The target is archaeal translation initiation factor 1A, a small protein that helps the ribosome begin protein synthesis. The binder is a nanobody, and both chains are numbered sequentially, without an antibody numbering scheme.

Target sequence: MPKKKYKSHEVIEIKDVRVPIEGEVLGVVERMVGNDKLVVNCTDGKTRLARIRGKFKKKVWIRNGDIVLVAPWDFQDDRADIVWRYNEGEVKWLKSRGYLSGLNV

Starting nanobody: QVQLAESGGGLVQPGGSLRLSCSASGGSFKYILFGWYRQAPGKQRELVASILSGYSRGTNYADSVKGRFTISRDNVEKRVYLEMNNLKPEDTAVYYCNAHHGSKDYWGQGTQVTVSS

Modelled complex:
Amino acid sequence: MPKKKYKSHEVIEIKDVRVPIEGEVLGVVERMVGNDKLVVNCTDGKTRLARIRGKFKKKVWIRNGDIVLVAPWDFQDDRADIVWRYNEGEVKWLKSRGYLSGLNV
Amino acid sequence: QVQLAESGGGLVQPGGSLRLSCSASGGSFKYILFGWYRQAPGKQRELVASILSGYSRGTNYADSVKGRFTISRDNVEKRVYLEMNNLKPEDTAVYYCNAHHGSKDYWGQGTQVTVSS
């Protein structure tokens, strides 16, 4: 049977919302624990102690309840680095597509 | 690139059931959001259900299909399913399998579902 061509012209609007790739996972900040560390509940069902790197810390404030992208450490999966913090519009987009369906948010 | 192919559409009476299947090939399948969309004549394509790769609790449904439709996936066979129960005439549409990865949407060709007396 002949295949129908892909309909790229009717694709849902492309957003610049960063999504997880290999080695990344979404999560919600449960609490700040001091020394640039925070507890993050992740979409893979794991809770991780994440750190904020110095340069990133000076650019964004992270609060309890924020949605973040974390990169778990090699060989210590219960630790991670914060790599992105999502604004309200980005969170709404993630939620509408189902990216946050594994979280209690 | 990801390639998607749907099957399982057809004609069914109201109250009936169908199971759509989508096979996925090509590319890496880690961290892919899979979805089913539908488009009825004269309407915009709408999300029906989505499921996040690798995390089984990550499903999302349109309000109009909650409790009647179930999305699932088989990570070994790289298939995504839509189990449709208690079908209604307003479910009549072309159903499209979708994969979202790396900020790109990939689409199948579509499969027609017709619910009619």

The site consists mostly of target loops, around Val19 to Glu22, Asp44 and Gly98 to Ser101, plus a helix bearing Trp93 and Arg97. From here on, target residues are marked as such, and all others belong to the nanobody.

Structures and outcomes alike come from computation, with no measured affinity behind any verdict. Each variant is made from, and compared with, the working design, meaning the best so far.

Is Asn98Trp predicted to be a gain-of-affinity replacement?

Result: No, it reduces predicted affinity. Asn98, in CDR3, hydrogen bonds to target Arg97, while the tryptophan variant cannot be placed on the target with confidence. The bulky indole probably crowds the arginine, and it has no oxygen to accept the bond. Asn98 stays.

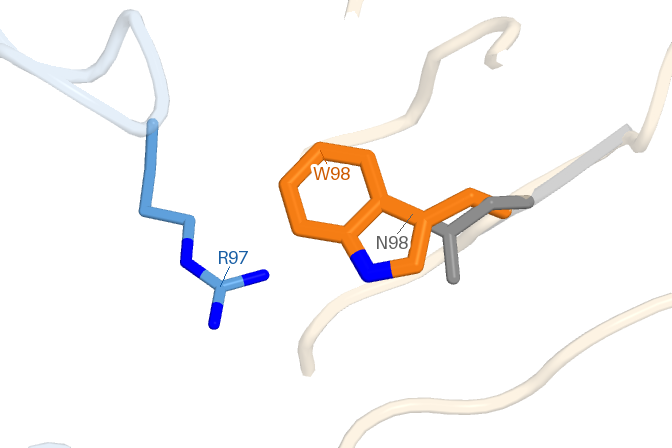
Asn98Trp beside target Arg97, with the old side chain in gray, the new one in orange and target residues in blue. Only one of the repeated predictions is pictured each time, with dashes for its possible hydrogen bonds; the description keeps to bonds found in a majority of the models.

True or false: with Leu33Arg, the nanobody is predicted to bind less well than the working design.

Result: True, it is expected to bind less well. Leu33, in CDR1, rests against target Arg97 and Tyr99. With arginine there, no reliable binding arrangement emerges, plausibly because a nonpolar contact gives way to a positive charge beside the target's own. Leu33 is kept.

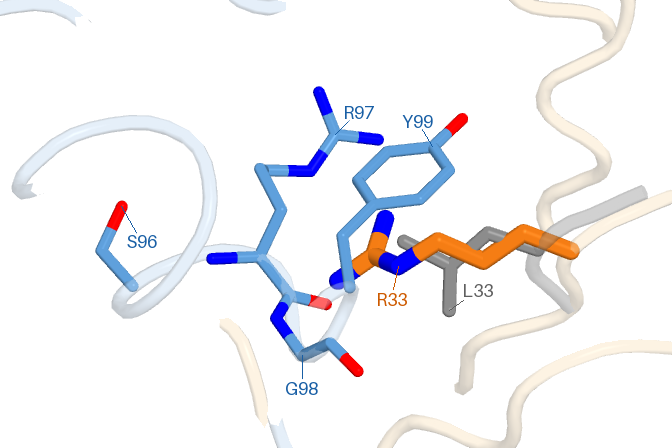
Leu33Arg, laid onto the earlier design's pose, near target Arg97, Gly98 and Tyr99.

Is the Leu52Ile variant worth synthesizing if the goal is tighter binding?

Result: No, it is predicted to bind worse. Leu52, in CDR2, lies against target Tyr99, and the isoleucine variant has no dependable pose. The two residues are equally large and similarly hydrophobic, so branching next to the backbone may be the difficulty. The replacement is dropped.

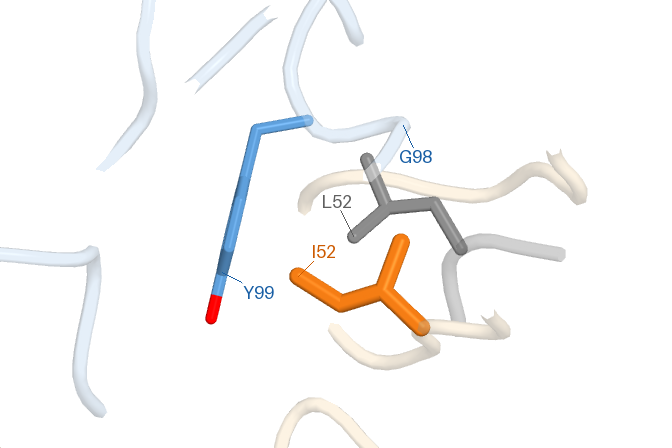
Leu52Ile near target Gly98 and Tyr99.

Does Leu33Lys disrupt the modelled association with the target?

Result: Yes, the modelled association is disrupted. Leucine's contact with target Arg97 and Tyr99 again gives way to an uncertain pose. Lysine is slimmer than arginine but shares its charge, which supports the idea that a cation is unwelcome here. Leu33 remains.

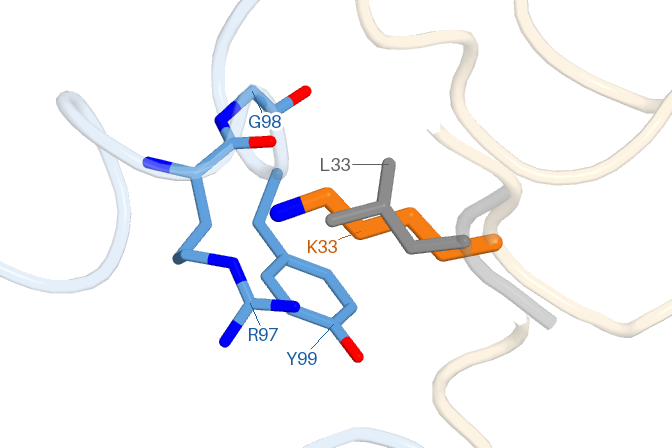
Leu33Lys, superimposed on the earlier design's pose, with target Arg97, Gly98 and Tyr99.

True or false: the Ser53His + Gly58Asn + His101Tyr variant is predicted to bind less tightly than the working design.

Result: False; it is predicted to bind more tightly and becomes the working design. In CDR2, Ser53 has no steady contact, whereas histidine touches target Thr43 and Asp44 and hydrogen bonds to the threonine. Gly58 bonds through its backbone to target Ser101, while asparagine bonds to the backbone of both target Thr43 and Ser101. Position 101, in CDR3, has no steady contact before or after.

Elsewhere, Tyr31 and Ser103 gain hydrogen bonds to the backbone of target Gly23 and Val17, respectively, and the His100 backbone gains one to target Tyr99. Asn60 loses touch with target Gly98. The new CDR2 contacts are a plausible explanation, but the three replacements cannot be credited separately.

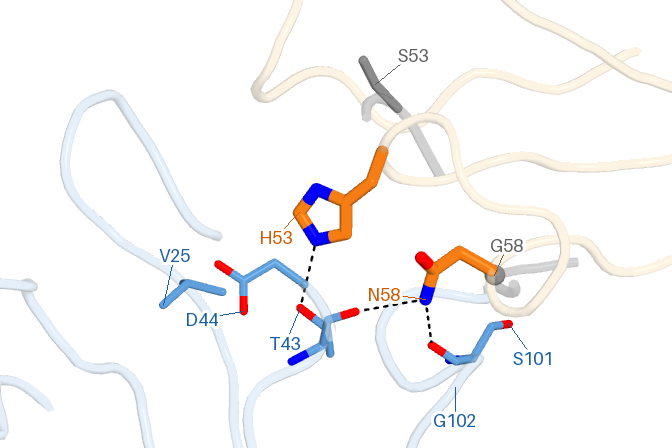
Gly58Asn and Ser53His with target Thr43, Asp44 and Ser101.

Would the Asn58Ser variant be expected to bind less well than the working design?

Result: Yes, far less well in the prediction. Asn58 links the backbone of target Thr43 and Ser101, and with serine the complex is no longer convincingly modelled. A short hydroxyl probably cannot span the distance that the amide does. Asn58 is retained.

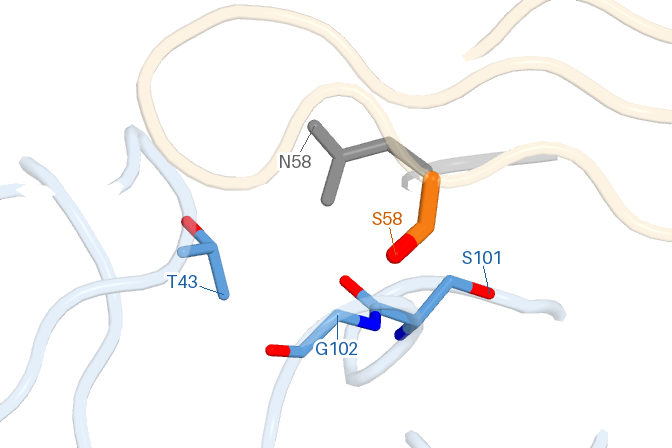
Asn58Ser, placed on the earlier design's pose, near target Thr43, Ser101 and Gly102.

Is Thr59Ala + Gly102Arg predicted to be a gain-of-affinity pair?

Result: Yes, predicted affinity improves, and both replacements are carried forward. Position 59, in CDR2, only grazes target Ser101 as either residue. In CDR3, Gly102 hardly reaches target Val19, but arginine forms a salt bridge with target Glu22. Asn60 regains target Gly98, while the bonds from the His100 backbone and Ser103 disappear. The charge pair looks useful, though this variant cannot separate its effect from the alanine's.

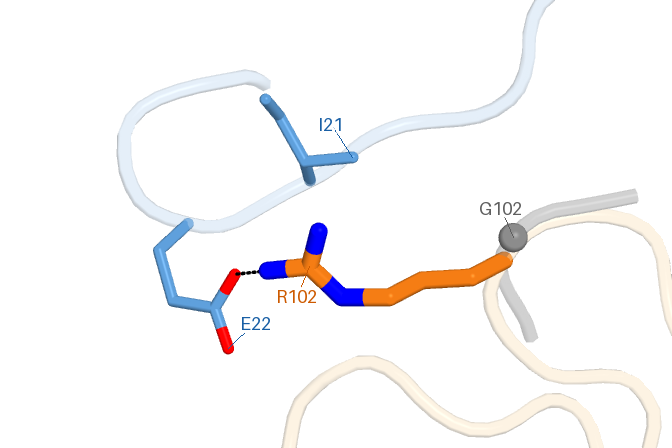
Gly102Arg with target Ile21 and Glu22.

True or false: with Leu52Met, the nanobody is predicted to bind less well than the working design.

Result: False; it is predicted to bind better, and Met52 is adopted. Methionine sits against target Tyr99 just as leucine does, and framework Leu47 now touches target Arg97. An unbranched, flexible chain may settle against the aromatic ring more easily than leucine or isoleucine.

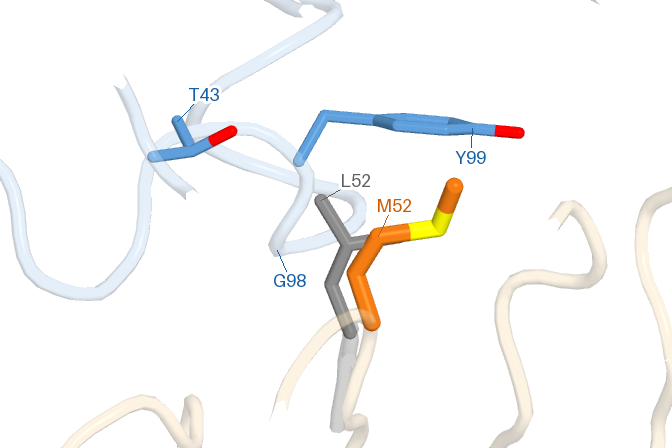
Leu52Met beside target Thr43, Gly98 and Tyr99.

Is the Ala59Thr variant worth synthesizing for tighter binding?

Result: No, it is predicted to bind far worse. Ala59 merely brushes target Ser101, yet restoring threonine leaves no trustworthy pose. The contacts do not explain this. Earlier designs accommodate Thr59, so the preference seems to depend on the other replacements now present. Ala59 stays.

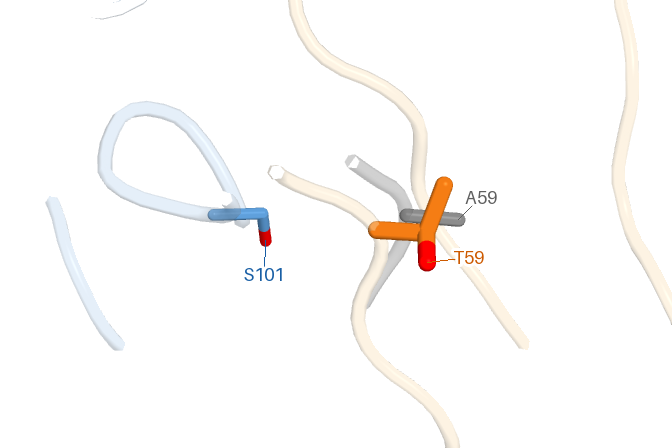
Ala59Thr, overlaid on the earlier design's pose, near target Ser101.

Does Ser56Pro disrupt the modelled association with the target?

Result: No, the modelled association is promoted, and Pro56 joins the working design. Neither residue at this CDR2 position makes a steady target contact, so the contacts offer no explanation. Proline restricts backbone motion and may help hold the loop in a suitable shape.

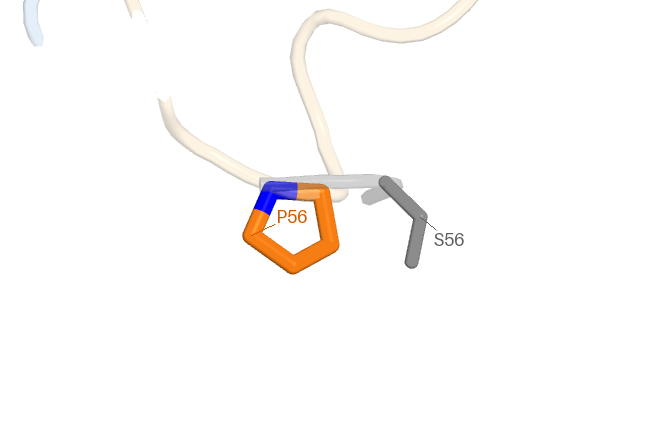
Ser56Pro, with no target residue close enough to be drawn.

True or false: the His100Lys variant is predicted to bind less tightly than the working design.

Result: True, much less tightly by prediction. His100, in CDR3, nestles among target Val19, Trp93, Arg97 and Tyr99 and hydrogen bonds to the tyrosine. With lysine, the nanobody's placement becomes unreliable. A flat, largely neutral ring probably suits this partly aromatic patch better than a flexible cation beside target Arg97. His100 is kept.

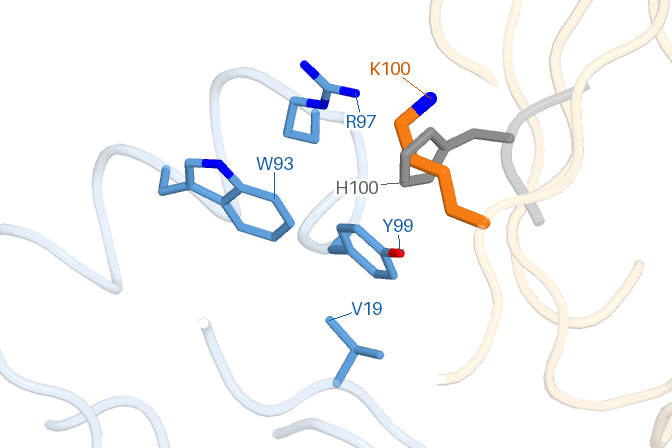
His100Lys among target Val19, Trp93, Arg97 and Tyr99.

Would the Ser28Lys variant be expected to bind less well than the working design?

Result: Yes, predicted binding is weaker. By this stage Ser28, in CDR1, touches target Glu22 and hydrogen bonds to it. Lysine keeps the contact but loses the bond and forms no salt bridge. Opposite charge seems to be of little use without the right geometry, and Ser28 remains.

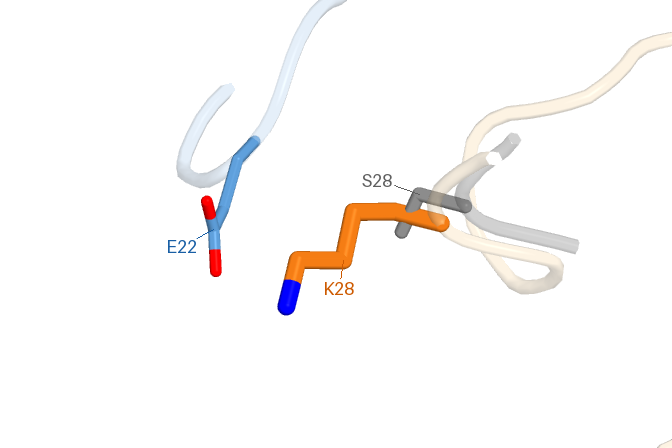
Ser28Lys next to target Glu22.

Is Asn58Ile predicted to be a gain-of-affinity replacement?

Result: No, it greatly reduces predicted affinity, and no credible pose is found. Isoleucine's side chain cannot reproduce the hydrogen bonds to the backbone of target Thr43 and Ser101. Taken with serine, this suggests that the developed loop needs both reach and polarity here, although the starting design manages with glycine. Asn58 stays.

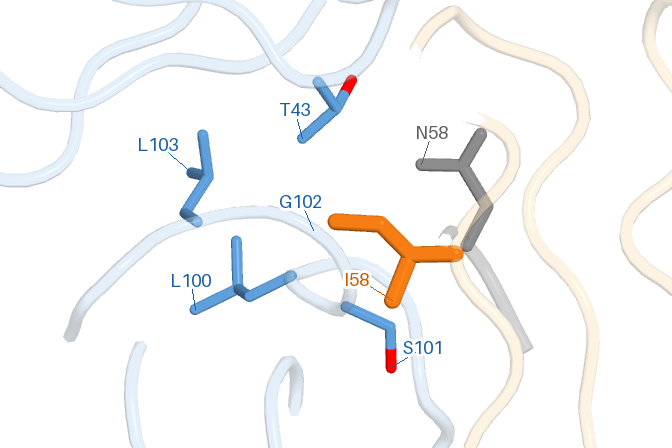
Asn58Ile, laid onto the earlier design's pose, near target Thr43, Ser101 and Gly102.

True or false: with Met52Leu, the nanobody is predicted to bind less well than the working design.

Result: True, it is expected to bind less well. Both side chains contact target Tyr99, so the difference presumably lies in finer details of fit. The reversal confirms the predicted preference for methionine with Pro56 now present, and Met52 is retained.

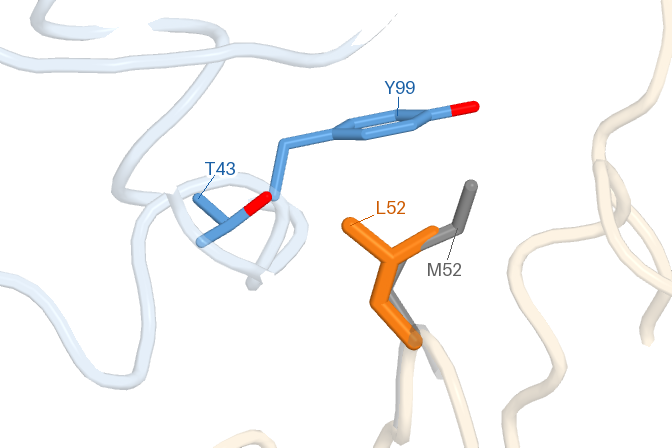
Met52Leu near target Thr43 and Tyr99.

Is the Tyr31Met + Arg102Lys variant worth synthesizing for tighter binding?

Result: No, its predicted binding is far worse, and the nanobody takes a different pose. Tyr31, in CDR1, lies against target Ile21 and Glu22 and hydrogen bonds to the backbone of target Gly23, whereas methionine has no steady contact. Arg102's salt bridge to target Glu22 is also lost, with lysine only skimming target Asp16. Either replacement, or both, could be responsible, and neither is kept.

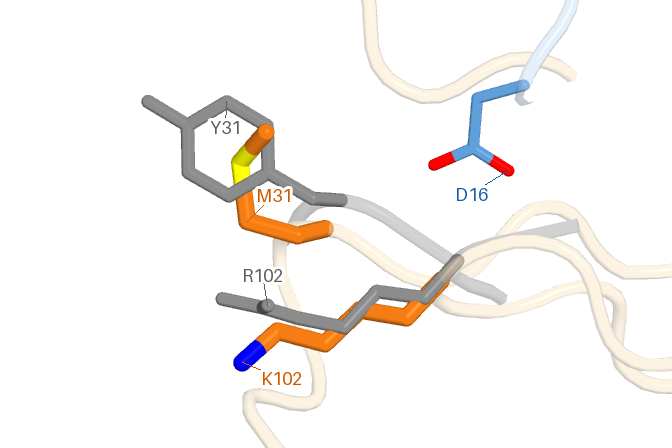
Tyr31Met + Arg102Lys with target Asp16, the old binder laid onto the new pose.

Does Gly54Ala disrupt the modelled association with the target?

Result: No, the modelled association is strengthened, and Ala54 enters the working design. This CDR2 position has no steady target contact in either form, and Leu47 loses its contact with target Arg97, so the contacts do not account for the gain. Alanine may reduce the loop's flexibility.

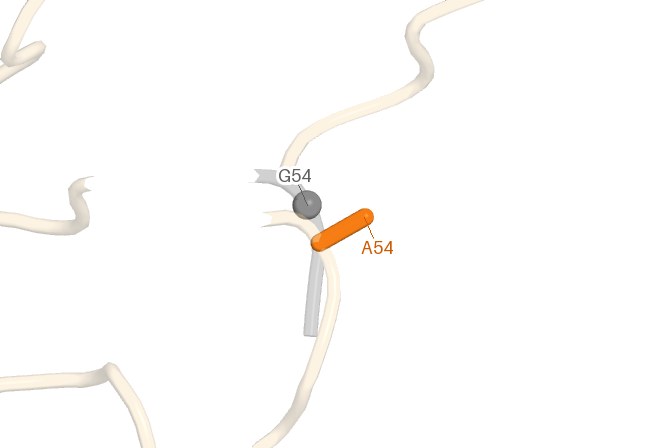
Gly54Ala, with no target residue near enough to appear.

True or false: the Tyr31Lys variant is predicted to bind less tightly than the working design.

Result: True, far less tightly in the model. Lysine keeps none of tyrosine's contacts with target Ile21, Glu22 and Gly23, and the pose shifts. Ser28 lets go of target Glu22. Leu33 trades its snug contact with target Arg97 for a backbone hydrogen bond and also meets target Val19, while Leu47 returns to target Arg97. Since neither lysine nor methionine holds on here, the ring and hydroxyl probably anchor CDR1. Tyr31 stays.

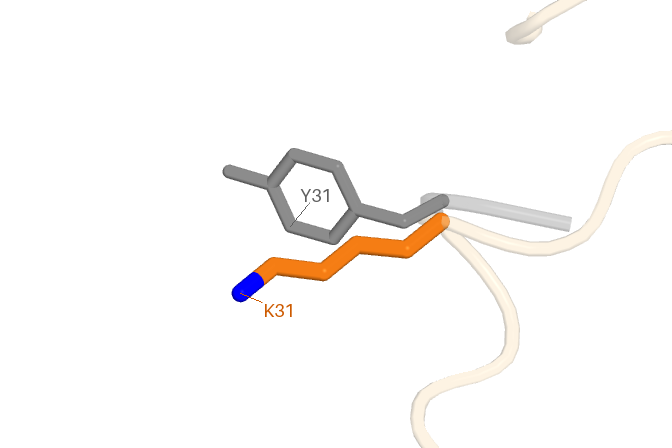
Tyr31Lys, with the old binder laid onto the new pose and no target residue close enough to be drawn.

Would the Tyr101Ala variant be expected to bind less well than the working design?

Result: No, it is predicted to bind about as well. Tyr101 by now hydrogen bonds to target Glu22, and alanine makes no steady contact. Meanwhile Tyr31 gains contact with target Gly23, and the His100 backbone bonds to target Tyr99 again. The lost bond may be dispensable or offset by these gains. With no improvement, Tyr101 is left in place.

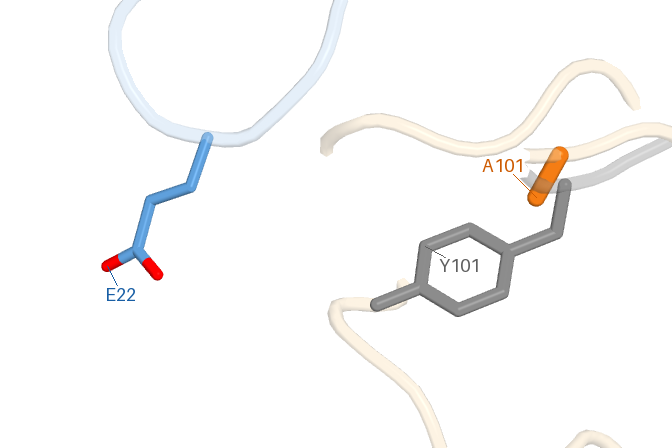
Tyr101Ala near target Glu22.

The best design overall carries Leu52Met + Ser53His + Gly54Ala + Ser56Pro + Gly58Asn + Thr59Ala + His101Tyr + Gly102Arg. Its interface is modelled with confidence, and it is predicted to bind far better than the starting nanobody.

Final nanobody: QVQLAESGGGLVQPGGSLRLSCSASGGSFKYILFGWYRQAPGKQRELVASIMHAYPRNANYADSVKGRFTISRDNVEKRVYLEMNNLKPEDTAVYYCNAHYRSKDYWGQGTQVTVSS

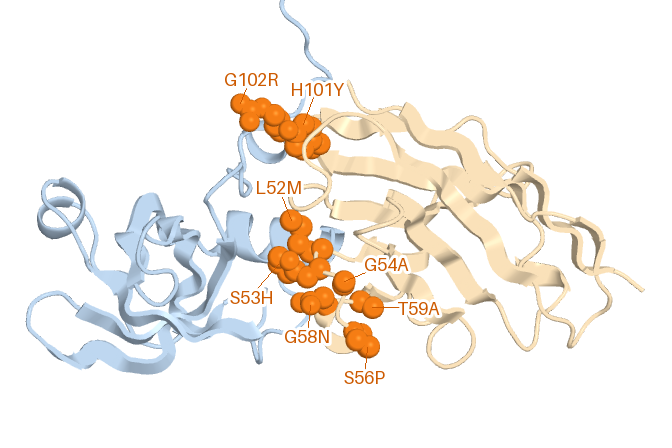
The whole final complex, with the target in pale blue, the binder in pale orange and side chains that differ from the start as orange spheres.

Around target Arg97 and Tyr99, the predictions favor nonpolar Leu33, flexible Met52, the ring of His100 and the small amide of Asn98. Tyr37 and Asp105 add a hydrogen bond and a salt bridge to that arginine, though neither is varied here. Avoid positive charge at 33 and 100, tryptophan at 98 and isoleucine at 52.

Along target Ile21 to Gly23, the predictions favor aromatic Tyr31 and small, hydrogen-bonding Ser28. Arg102 supplies a salt bridge to target Glu22, although it is never tested alone, and Tyr101 appears optional. Lysine at 28 or 31 is disfavored despite the nearby acid.

Toward target Thr43 and Ser101, the predictions favor an amide at 58 that reaches the target's backbone, over serine or isoleucine, with His53 as a plausible but unisolated helper. They also favor Ala54, Pro56 and, in this setting, Ala59 over threonine, which suggests that the shape of CDR2 matters even where it scarcely meets the target.